Researcher: The target is a YdhG-like domain-containing protein from Mycoplasmatota: MNDVDLFLTELTPEAAARLSAILAHMRANHPELRDGLYYGMPAWRIGKYDFIAFSFHAAHYTLHTLDFDFLETIRARHPKAKFGKGSYRIKYQDEPASAELPMILDDLVRRMPLR

The starting antibody Fv is: VH: EVQLVESGGGLIQPGGSLRLSCVVSGFDLDFYLLSWIRQAPGKGLEWVSVINHSGKTYYADSVKGRFTISRDSSQNTLYLQMNSLRAEDTAVYYCARWDPLGDAWGQGTLVTVSS VL: DIQMTQSPSPLSASVGDRVTITCQASQDINDDLNWYQQKPGKAPKLLIHDADVLAAGVPSRFSGSGSGTDFTFTISSLQPEDIATYYCQQHKNLRPTFGGGTKVEIK

The predicted pose of the binder on its target:
């Protein structure tokens, strides 16, 4: 059981379901990437300058990345969602947003070598 | 522009209580890991407390049970409640925000615990 | 907690010297180590994050290396403005302990 698997056991059922799905997708589709904790968040660090990370809150979870340009493309599709400079907030109740996440993760991973 | 400004330091007797404030601007507290770090006169840096993205708190053993970190996102303020103060708590207290592209620190507030 | 042992402390060197500071963690922290510079009366400034990545605006004479438990910070050619105390800090967990510091002076 790695650090992220232990982190998962401490989450609420809603958050645990979302992280479990993210872990399953990343481990199956991007096995070259190491999952671990980065500043206390489940994360995949890609090279020295990029990462994909998630934080979990009472009513939402948040995608963190340094790919700011890519986040702007998400903002165009989700103009009512809340964003920070490098973050995208997904409400647990927003099933379409969560269902889109595997494609978002694949796109983020594919973009990393080009940056 | 990202800024962190500490306040609330001063002279207090042993056994007393003091609350430090760190008012932030230029970012949303809920998206970042935040910390208090202290430095006794002529000494090195010592971490005091951390509050993570989800609001979970961590304390150095030397302050656990006496200090409480908290935040109020509506007021953009991080707090450190310090109770049962001791002479060895005398230090400059910094608040800091972690960012993988560079930390942001306040300039510190001095707490002196003396009879 | 993870203990961070930093050496030497203190250190005197001449302008132009290569300066090397080491930091050893009591357990494996992967590359989760930062280096800070602190000048008197100022807040610490991040120079290097995650063992070997220069922070924005940091001169290239500063570098870091290492992984696991043993880490090195180097100033390739010491300048007068580099007089400061240098700290390592691990961030493997949310109990981010610092090394004891290395005061660098120009002789």
């Amino acid at each position: 059981m790695n650090d992220v698997d232990l982190f998962l056991t401490e989450l609420t059922p809603e958050a645990a379901a979302r992280l479990s799905a993210i872990l399953a997708h990343m481990r199956a589709n991007h096995p070259e990437l190491r999952d671990g904790l980065y500043y206390g968040m489940p994360a995949w660090r890609i090279g020295k300058y990029d990462f994909i990370a998630f934080s979990f809150h009472a009513a939402h979870y948040t995608l963190h990345t340094l790919d700011f340009d890519f986040l702007e493309t998400i903002r165009a599709r989700h103009p009512k969602a809340k964003f920070g400079k490098g973050s995208y907030r997904i409400k647990y109740q927003d099933e379409p947003a969560s269902a889109e996440l595997p494609m978002i993760l694949d796109d983020l991973v594919r973009r990393m070598p080009l940056r | 522009e990202v800024q962190l400004v500490e306040s609330g330091g001063g002279l207090i007797q042993p056994g007393g209580s003091l609350r430090l404030s760190c008012v932030v601007s230029g970012f949303d507290l809920d998206f970042y890991l935040l910390s208090w770090i202290r430095q006794a006169p002529g000494k090195g840096l010592e971490w005091v407390s951390v509050i993570n993205h989800s609001g979970k708190t961590y304390y150095a053993d030397s302050v656990k049970g006496r200090f409480t970190i908290s935040r109020d996102s509506s007021q953009n303020t991080l707090y450190l409640q310090m109770n049962s103060l001791r002479a060895e708590d005398t230090a400059v207290y910094y608040c800091a925000r972690w960012d993988p592209l560079g930390d942001a620190w306040g300039q510190g507030t001095l707490v002196t615990v003396s009879s | 907690d993870i203990q961070m042992t930093q050496s030497p402390s203190p250190l005197s060197a001449s302008v132009g010297d290569r300066v090397t500071i080491t930091c050893q963690a009591s357990q494996d922290i992967n590359d989760d180590l930062n280096w800070y510079q602190q000048k008197p009366g100022k807040a610490p400034k991040l120079l290097i994050h995650d063992a070997d990545v220069l922070a924005a605006g940091v001169p290239s004479r500063f570098s870091g290396s290492g992984s696991g438990t043993d880490f090195t910070f180097t100033i390739s050619s010491l300048q007068p403005e580099d007089i400061a105390t240098y700290y390592c800090q691990q961030h493997k967990n949310l109990r981010p302990t610092f090394g004891g510091g290395t005061k660098v002076e120009i002789k």

Where does it sit?

Modeller: On target strands and loops, around Tyr38, Tyr39, Phe51 and His64, near the basic Arg45, Lys48 and Arg89. Numbering is sequential along each chain. All structures and outcomes here are computed, with none tested experimentally.

Researcher: Take heavy-chain p.Trp98Asn with light-chain p.Asp32Tyr. Trp98 packs against target Tyr38 and Tyr39, hydrogen-bonding to the latter; Asp32 pairs with target Arg45.

Modeller: The variant outperforms the start in silico and becomes the parent. Asn98 only grazes Tyr39, but Tyr32 lies against Tyr38 and Arg45 and hydrogen-bonds to the target's Leu37 backbone. Light-chain Asp50 picks up a salt bridge to Arg45. Neither mutation can be credited alone.

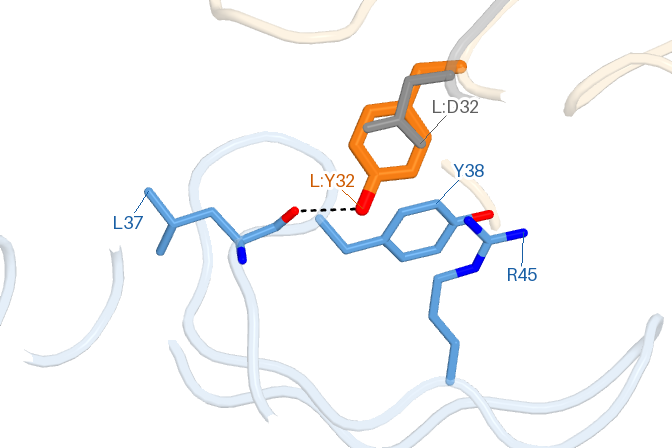
Light-chain p.Asp32Tyr beside target Leu37, Tyr38 and Arg45, with the old side chain gray, the new orange and target residues blue. Only one of the repeated predictions is pictured each time, with dashes for its possible hydrogen bonds; the description keeps to bonds found in a majority of the models.

Researcher: What about light-chain p.His91Phe, where histidine touches target Tyr39?

Modeller: It is predicted to be harmless but no help, so the parent stays. Phenylalanine reaches both Tyr38 and Tyr39, while heavy-chain Phe31 loses target Gly84, perhaps an even trade.

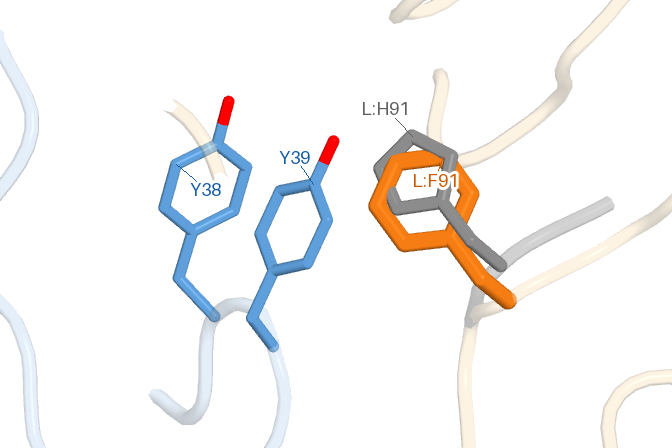
Light-chain p.His91Phe with target Tyr38 and Tyr39.

Researcher: And light-chain p.Asp50Arg plus p.Leu94Trp? Asp50 engages target Tyr38 and Arg45; Leu94 rests on target Gly40.

Modeller: Computed binding goes down sharply, and no reliable pose emerges. Arginine may repel Arg45, or tryptophan may crowd the loop; the pairing hides which matters.

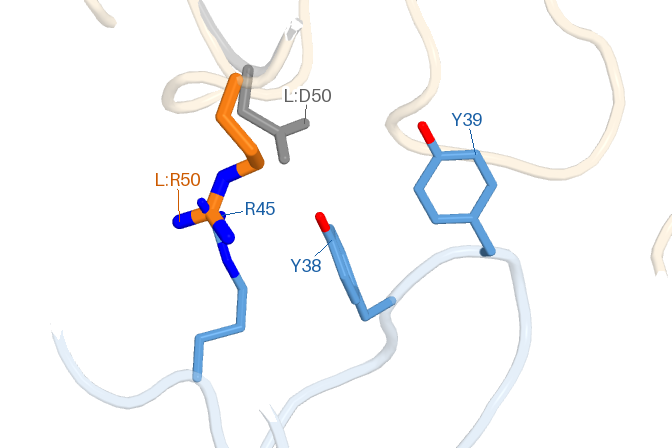
Light-chain p.Asp50Arg, overlaid on the parent's pose, near target Tyr38, Tyr39 and Arg45.

Researcher: Light-chain Asp31 forms a salt bridge with target Arg45. What does p.Asp31Ser do?

Modeller: It scores far below the parent, with no dependable placement. Serine is small and polar but uncharged, suggesting that the charge pairing matters.

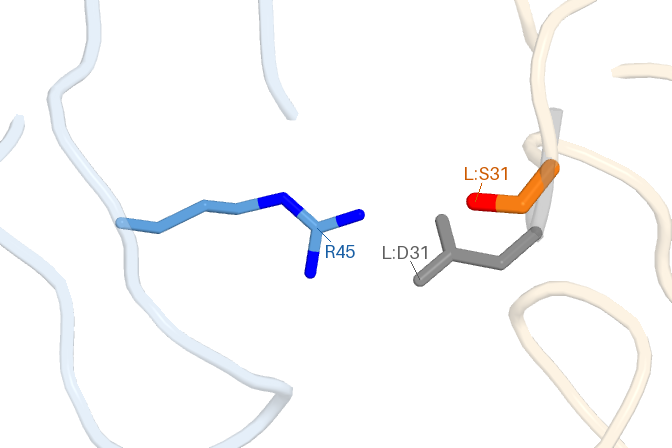
Light-chain p.Asp31Ser with target Arg45.

Researcher: Heavy-chain Pro100, in CDR-H3, sits against target Tyr38, Tyr39 and Phe51. How does p.Pro100Gly fare?

Modeller: It is predicted to improve binding and is carried forward. Glycine hardly contacts those rings, but heavy-chain Asp28 and Phe31 gain target Lys82, and light-chain Asn34 hydrogen-bonds to Tyr39. Heavy-chain Lys56 loses its bridge to target Glu10, and light-chain Tyr32 its packing on Tyr38 and Arg45. A more flexible loop may let the antibody settle differently.

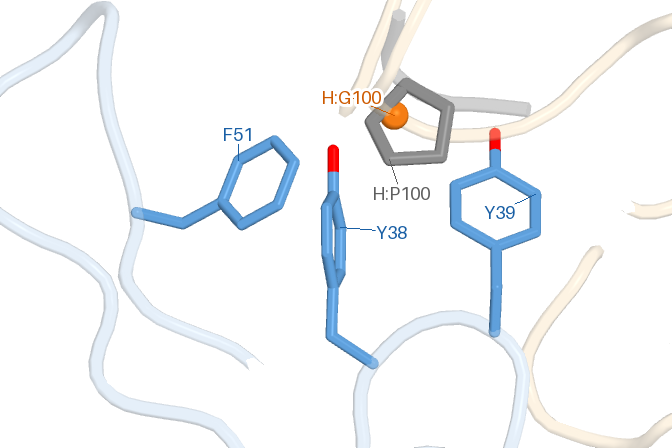
Heavy-chain p.Pro100Gly with target Tyr38, Tyr39 and Phe51.

Researcher: Light-chain Asp31 still pairs with target Arg45. What about p.Asp31Gln?

Modeller: That is predicted to impair binding severely, leaving the pose uncertain. Glutamine can hydrogen-bond but, like serine, lacks the negative charge that Arg45 seems to need.

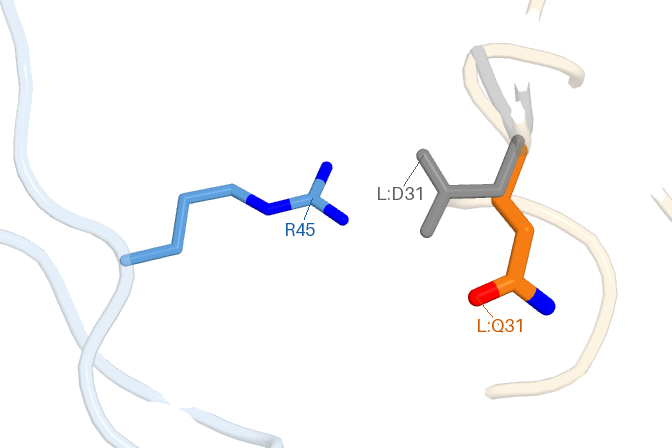
Light-chain p.Asp31Gln, overlaid on the parent's pose, near target Arg45.

Researcher: Consider light-chain p.Asp50Phe. The aspartate packs against and hydrogen-bonds to target Tyr38, and bridges to Arg45.

Modeller: The variant underperforms badly in silico and cannot be placed reliably. A phenyl ring offers neither polar interaction, and its bulk may not fit.

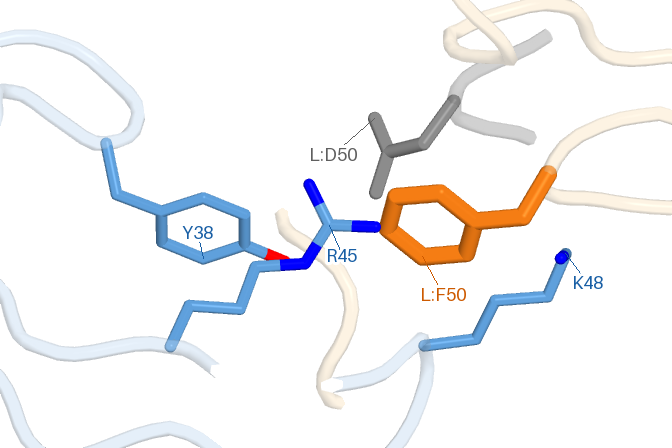
Light-chain p.Asp50Phe with target Tyr38, Arg45 and Lys48.

Researcher: What of heavy-chain p.Asp28Arg with light-chain p.Asp52Arg? Asp28 pairs with target Lys82; Asp52 just brushes target Lys48.

Modeller: Together they are predicted to be very harmful, with no trustworthy pose. Both put positive charge near a lysine, so repulsion is plausible, though their shares are unknown.

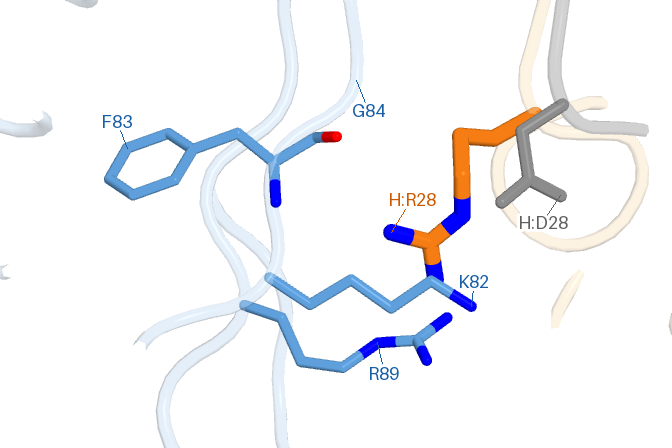
Heavy-chain p.Asp28Arg, overlaid on the parent's pose, near target Lys82, Phe83, Gly84 and Arg89.

Researcher: Take heavy-chain p.Asp99Trp with light-chain p.Asp31Glu. Asp99 contacts target Tyr39, and Asp31 holds target Arg45.

Modeller: This scores far below the parent and has no settled pose. Glutamate keeps the charge but may be too long, or tryptophan may clash. Neither is isolated.

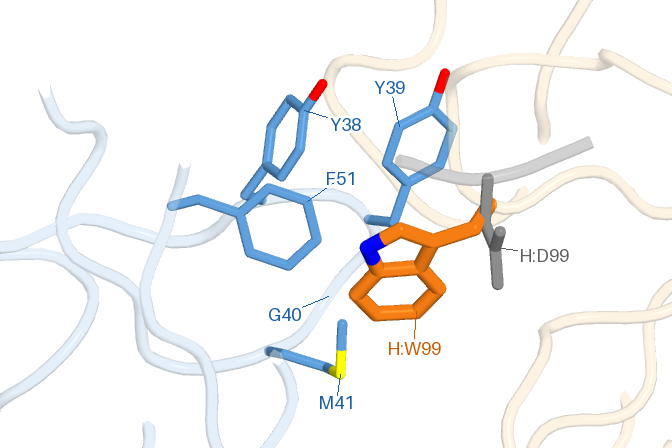
Heavy-chain p.Asp99Trp, overlaid on the parent's pose, near target Tyr38, Tyr39, Gly40, Met41 and Phe51.

Researcher: Heavy-chain Tyr32 only skims target Lys85. And p.Tyr32Glu?

Modeller: Computed binding goes down, so the parent stays. Glutamate finds no lasting partner, despite the nearby lysine. Heavy-chain Leu101 shifts from target His64 to Leu66, among other rearrangements, but the contacts do not clearly explain the drop.

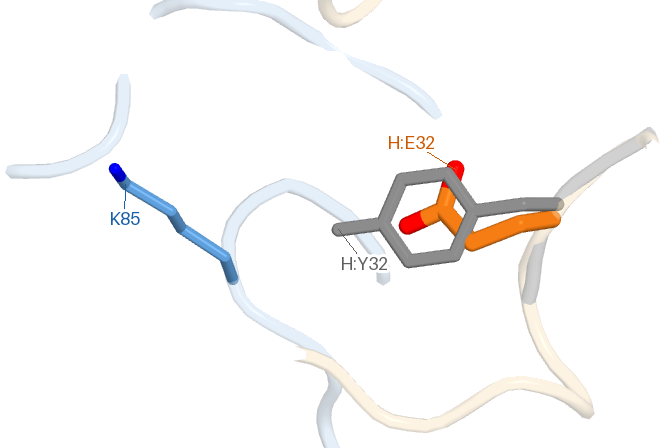
Heavy-chain p.Tyr32Glu with target Lys85.

Researcher: How about heavy-chain p.Leu33Trp, where leucine leans on target Tyr39?

Modeller: It is predicted to impair binding greatly, and no convincing pose remains. The space beside Tyr39 is probably too tight for an indole.

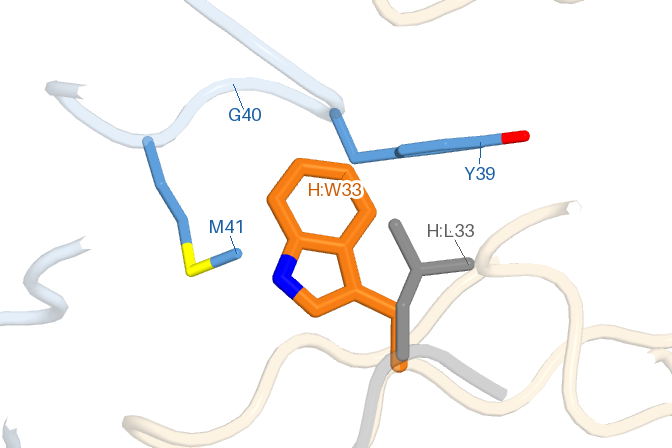
Heavy-chain p.Leu33Trp, overlaid on the parent's pose, near target Tyr39, Gly40 and Met41.

Researcher: Heavy-chain Leu101 contacts target Phe51 and His64. What does p.Leu101Tyr do?

Modeller: It is predicted to be helpful, and this variant becomes the parent. Tyrosine keeps both contacts, adds target Leu66, Phe68 and Gly86, and hydrogen-bonds to His64, Ser87 and the Gly86 backbone. A ring with a polar tip seems well matched to this partly hydrophobic, partly polar patch.

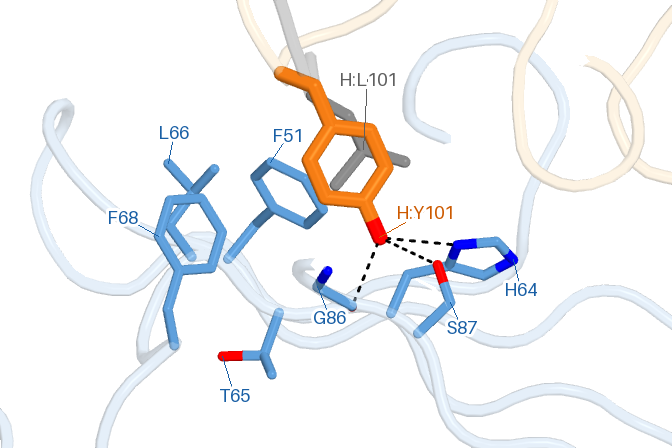
Heavy-chain p.Leu101Tyr with target Phe51, His64, Leu66, Phe68, Gly86 and Ser87.

Researcher: What about light-chain p.His91Phe on this parent, where histidine touches both target Tyr38 and Tyr39?

Modeller: Here it underperforms in silico and is dropped. Phenylalanine keeps both contacts and light-chain Asp31 gains target Lys48, but light-chain Asn34 loses its hydrogen bond to Tyr39. That bond was absent when this mutation was neutral, which may explain the difference.

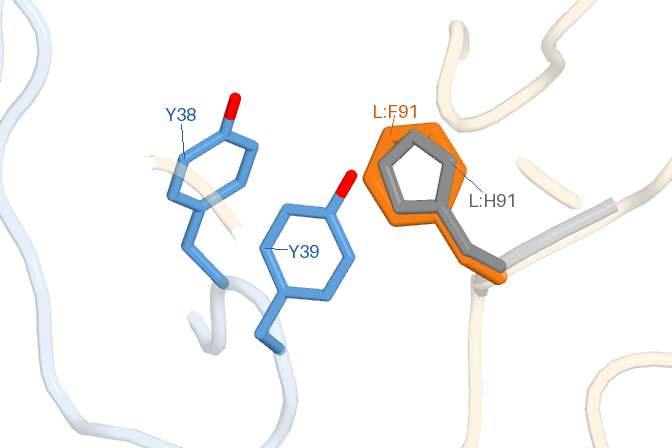
Light-chain p.His91Phe with target Tyr38 and Tyr39.

Researcher: Heavy-chain Asp30 scarcely reaches target Arg89. And p.Asp30Glu?

Modeller: Computed binding is about level, and the parent stays. The longer side chain forms salt bridges with target Lys82 and Arg89, but these may barely repay the cost of ordering it and shedding water.

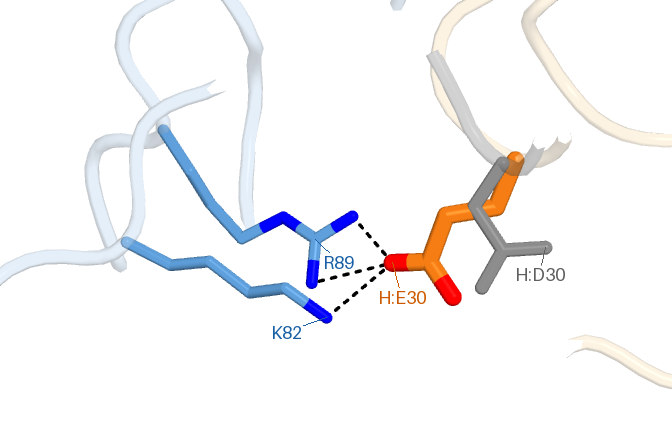
Heavy-chain p.Asp30Glu with target Lys82 and Arg89.

Researcher: Consider light-chain p.Asp31Trp with p.His91Phe. Asp31 bridges to target Arg45; His91 lies against target Tyr38 and Tyr39.

Modeller: The pair scores far below the parent, without a credible pose. Since p.His91Phe alone costs less, replacing Asp31 probably adds much of the damage.

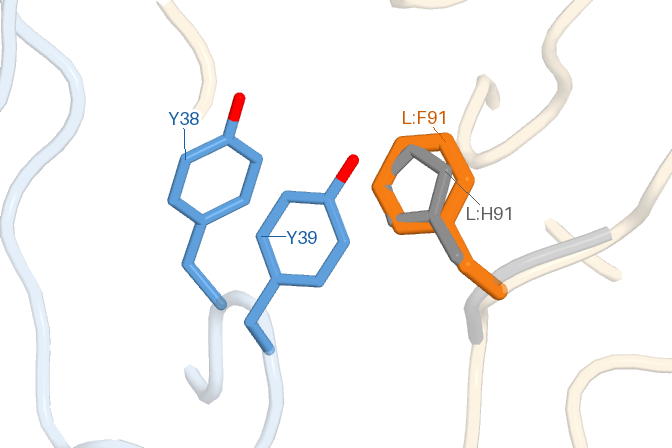
Light-chain p.His91Phe, overlaid on the parent's pose, near target Tyr38 and Tyr39.

Researcher: Which design comes out best?

Modeller: The one carrying heavy-chain p.Trp98Asn, p.Pro100Gly and p.Leu101Tyr with light-chain p.Asp32Tyr. It scores far above the start, with a confidently modelled interface.

Its sequence is: VH: EVQLVESGGGLIQPGGSLRLSCVVSGFDLDFYLLSWIRQAPGKGLEWVSVINHSGKTYYADSVKGRFTISRDSSQNTLYLQMNSLRAEDTAVYYCARNDGYGDAWGQGTLVTVSS VL: DIQMTQSPSPLSASVGDRVTITCQASQDINDYLNWYQQKPGKAPKLLIHDADVLAAGVPSRFSGSGSGTDFTFTISSLQPEDIATYYCQQHKNLRPTFGGGTKVEIK

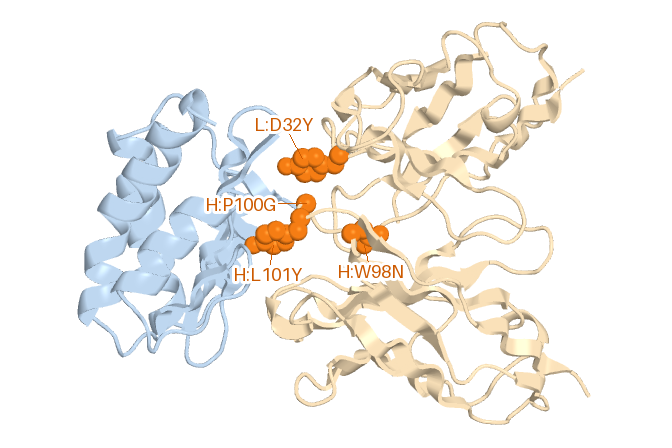
The final complex, with the target pale blue, the binder pale orange and side chains differing from the start as orange spheres.

Researcher: What does this target want from a binder?

Modeller: The predictions favor acidic side chains facing its basic residues, above all light-chain Asp31 and Asp50 at target Arg45. Light-chain Asp52 and heavy-chain Asp28 likewise meet target Lys48 and Lys82.

They favor tyrosine at heavy-chain 101, packing and hydrogen-bonding around target His64, next to glycine at 100. In the best model, light-chain Tyr32, Asn34, His91 and Leu94 line the target's Leu37 to Gly40 stretch, while heavy-chain Phe31 lies against target Ser87 and Arg89.

They disfavor removing the charges that face Arg45, tryptophan at heavy-chain 33, glutamate at heavy-chain 32 and, in the best design, phenylalanine at light-chain 91. Arginines opposite the target's lysines also look risky, though the evidence comes only from paired mutations.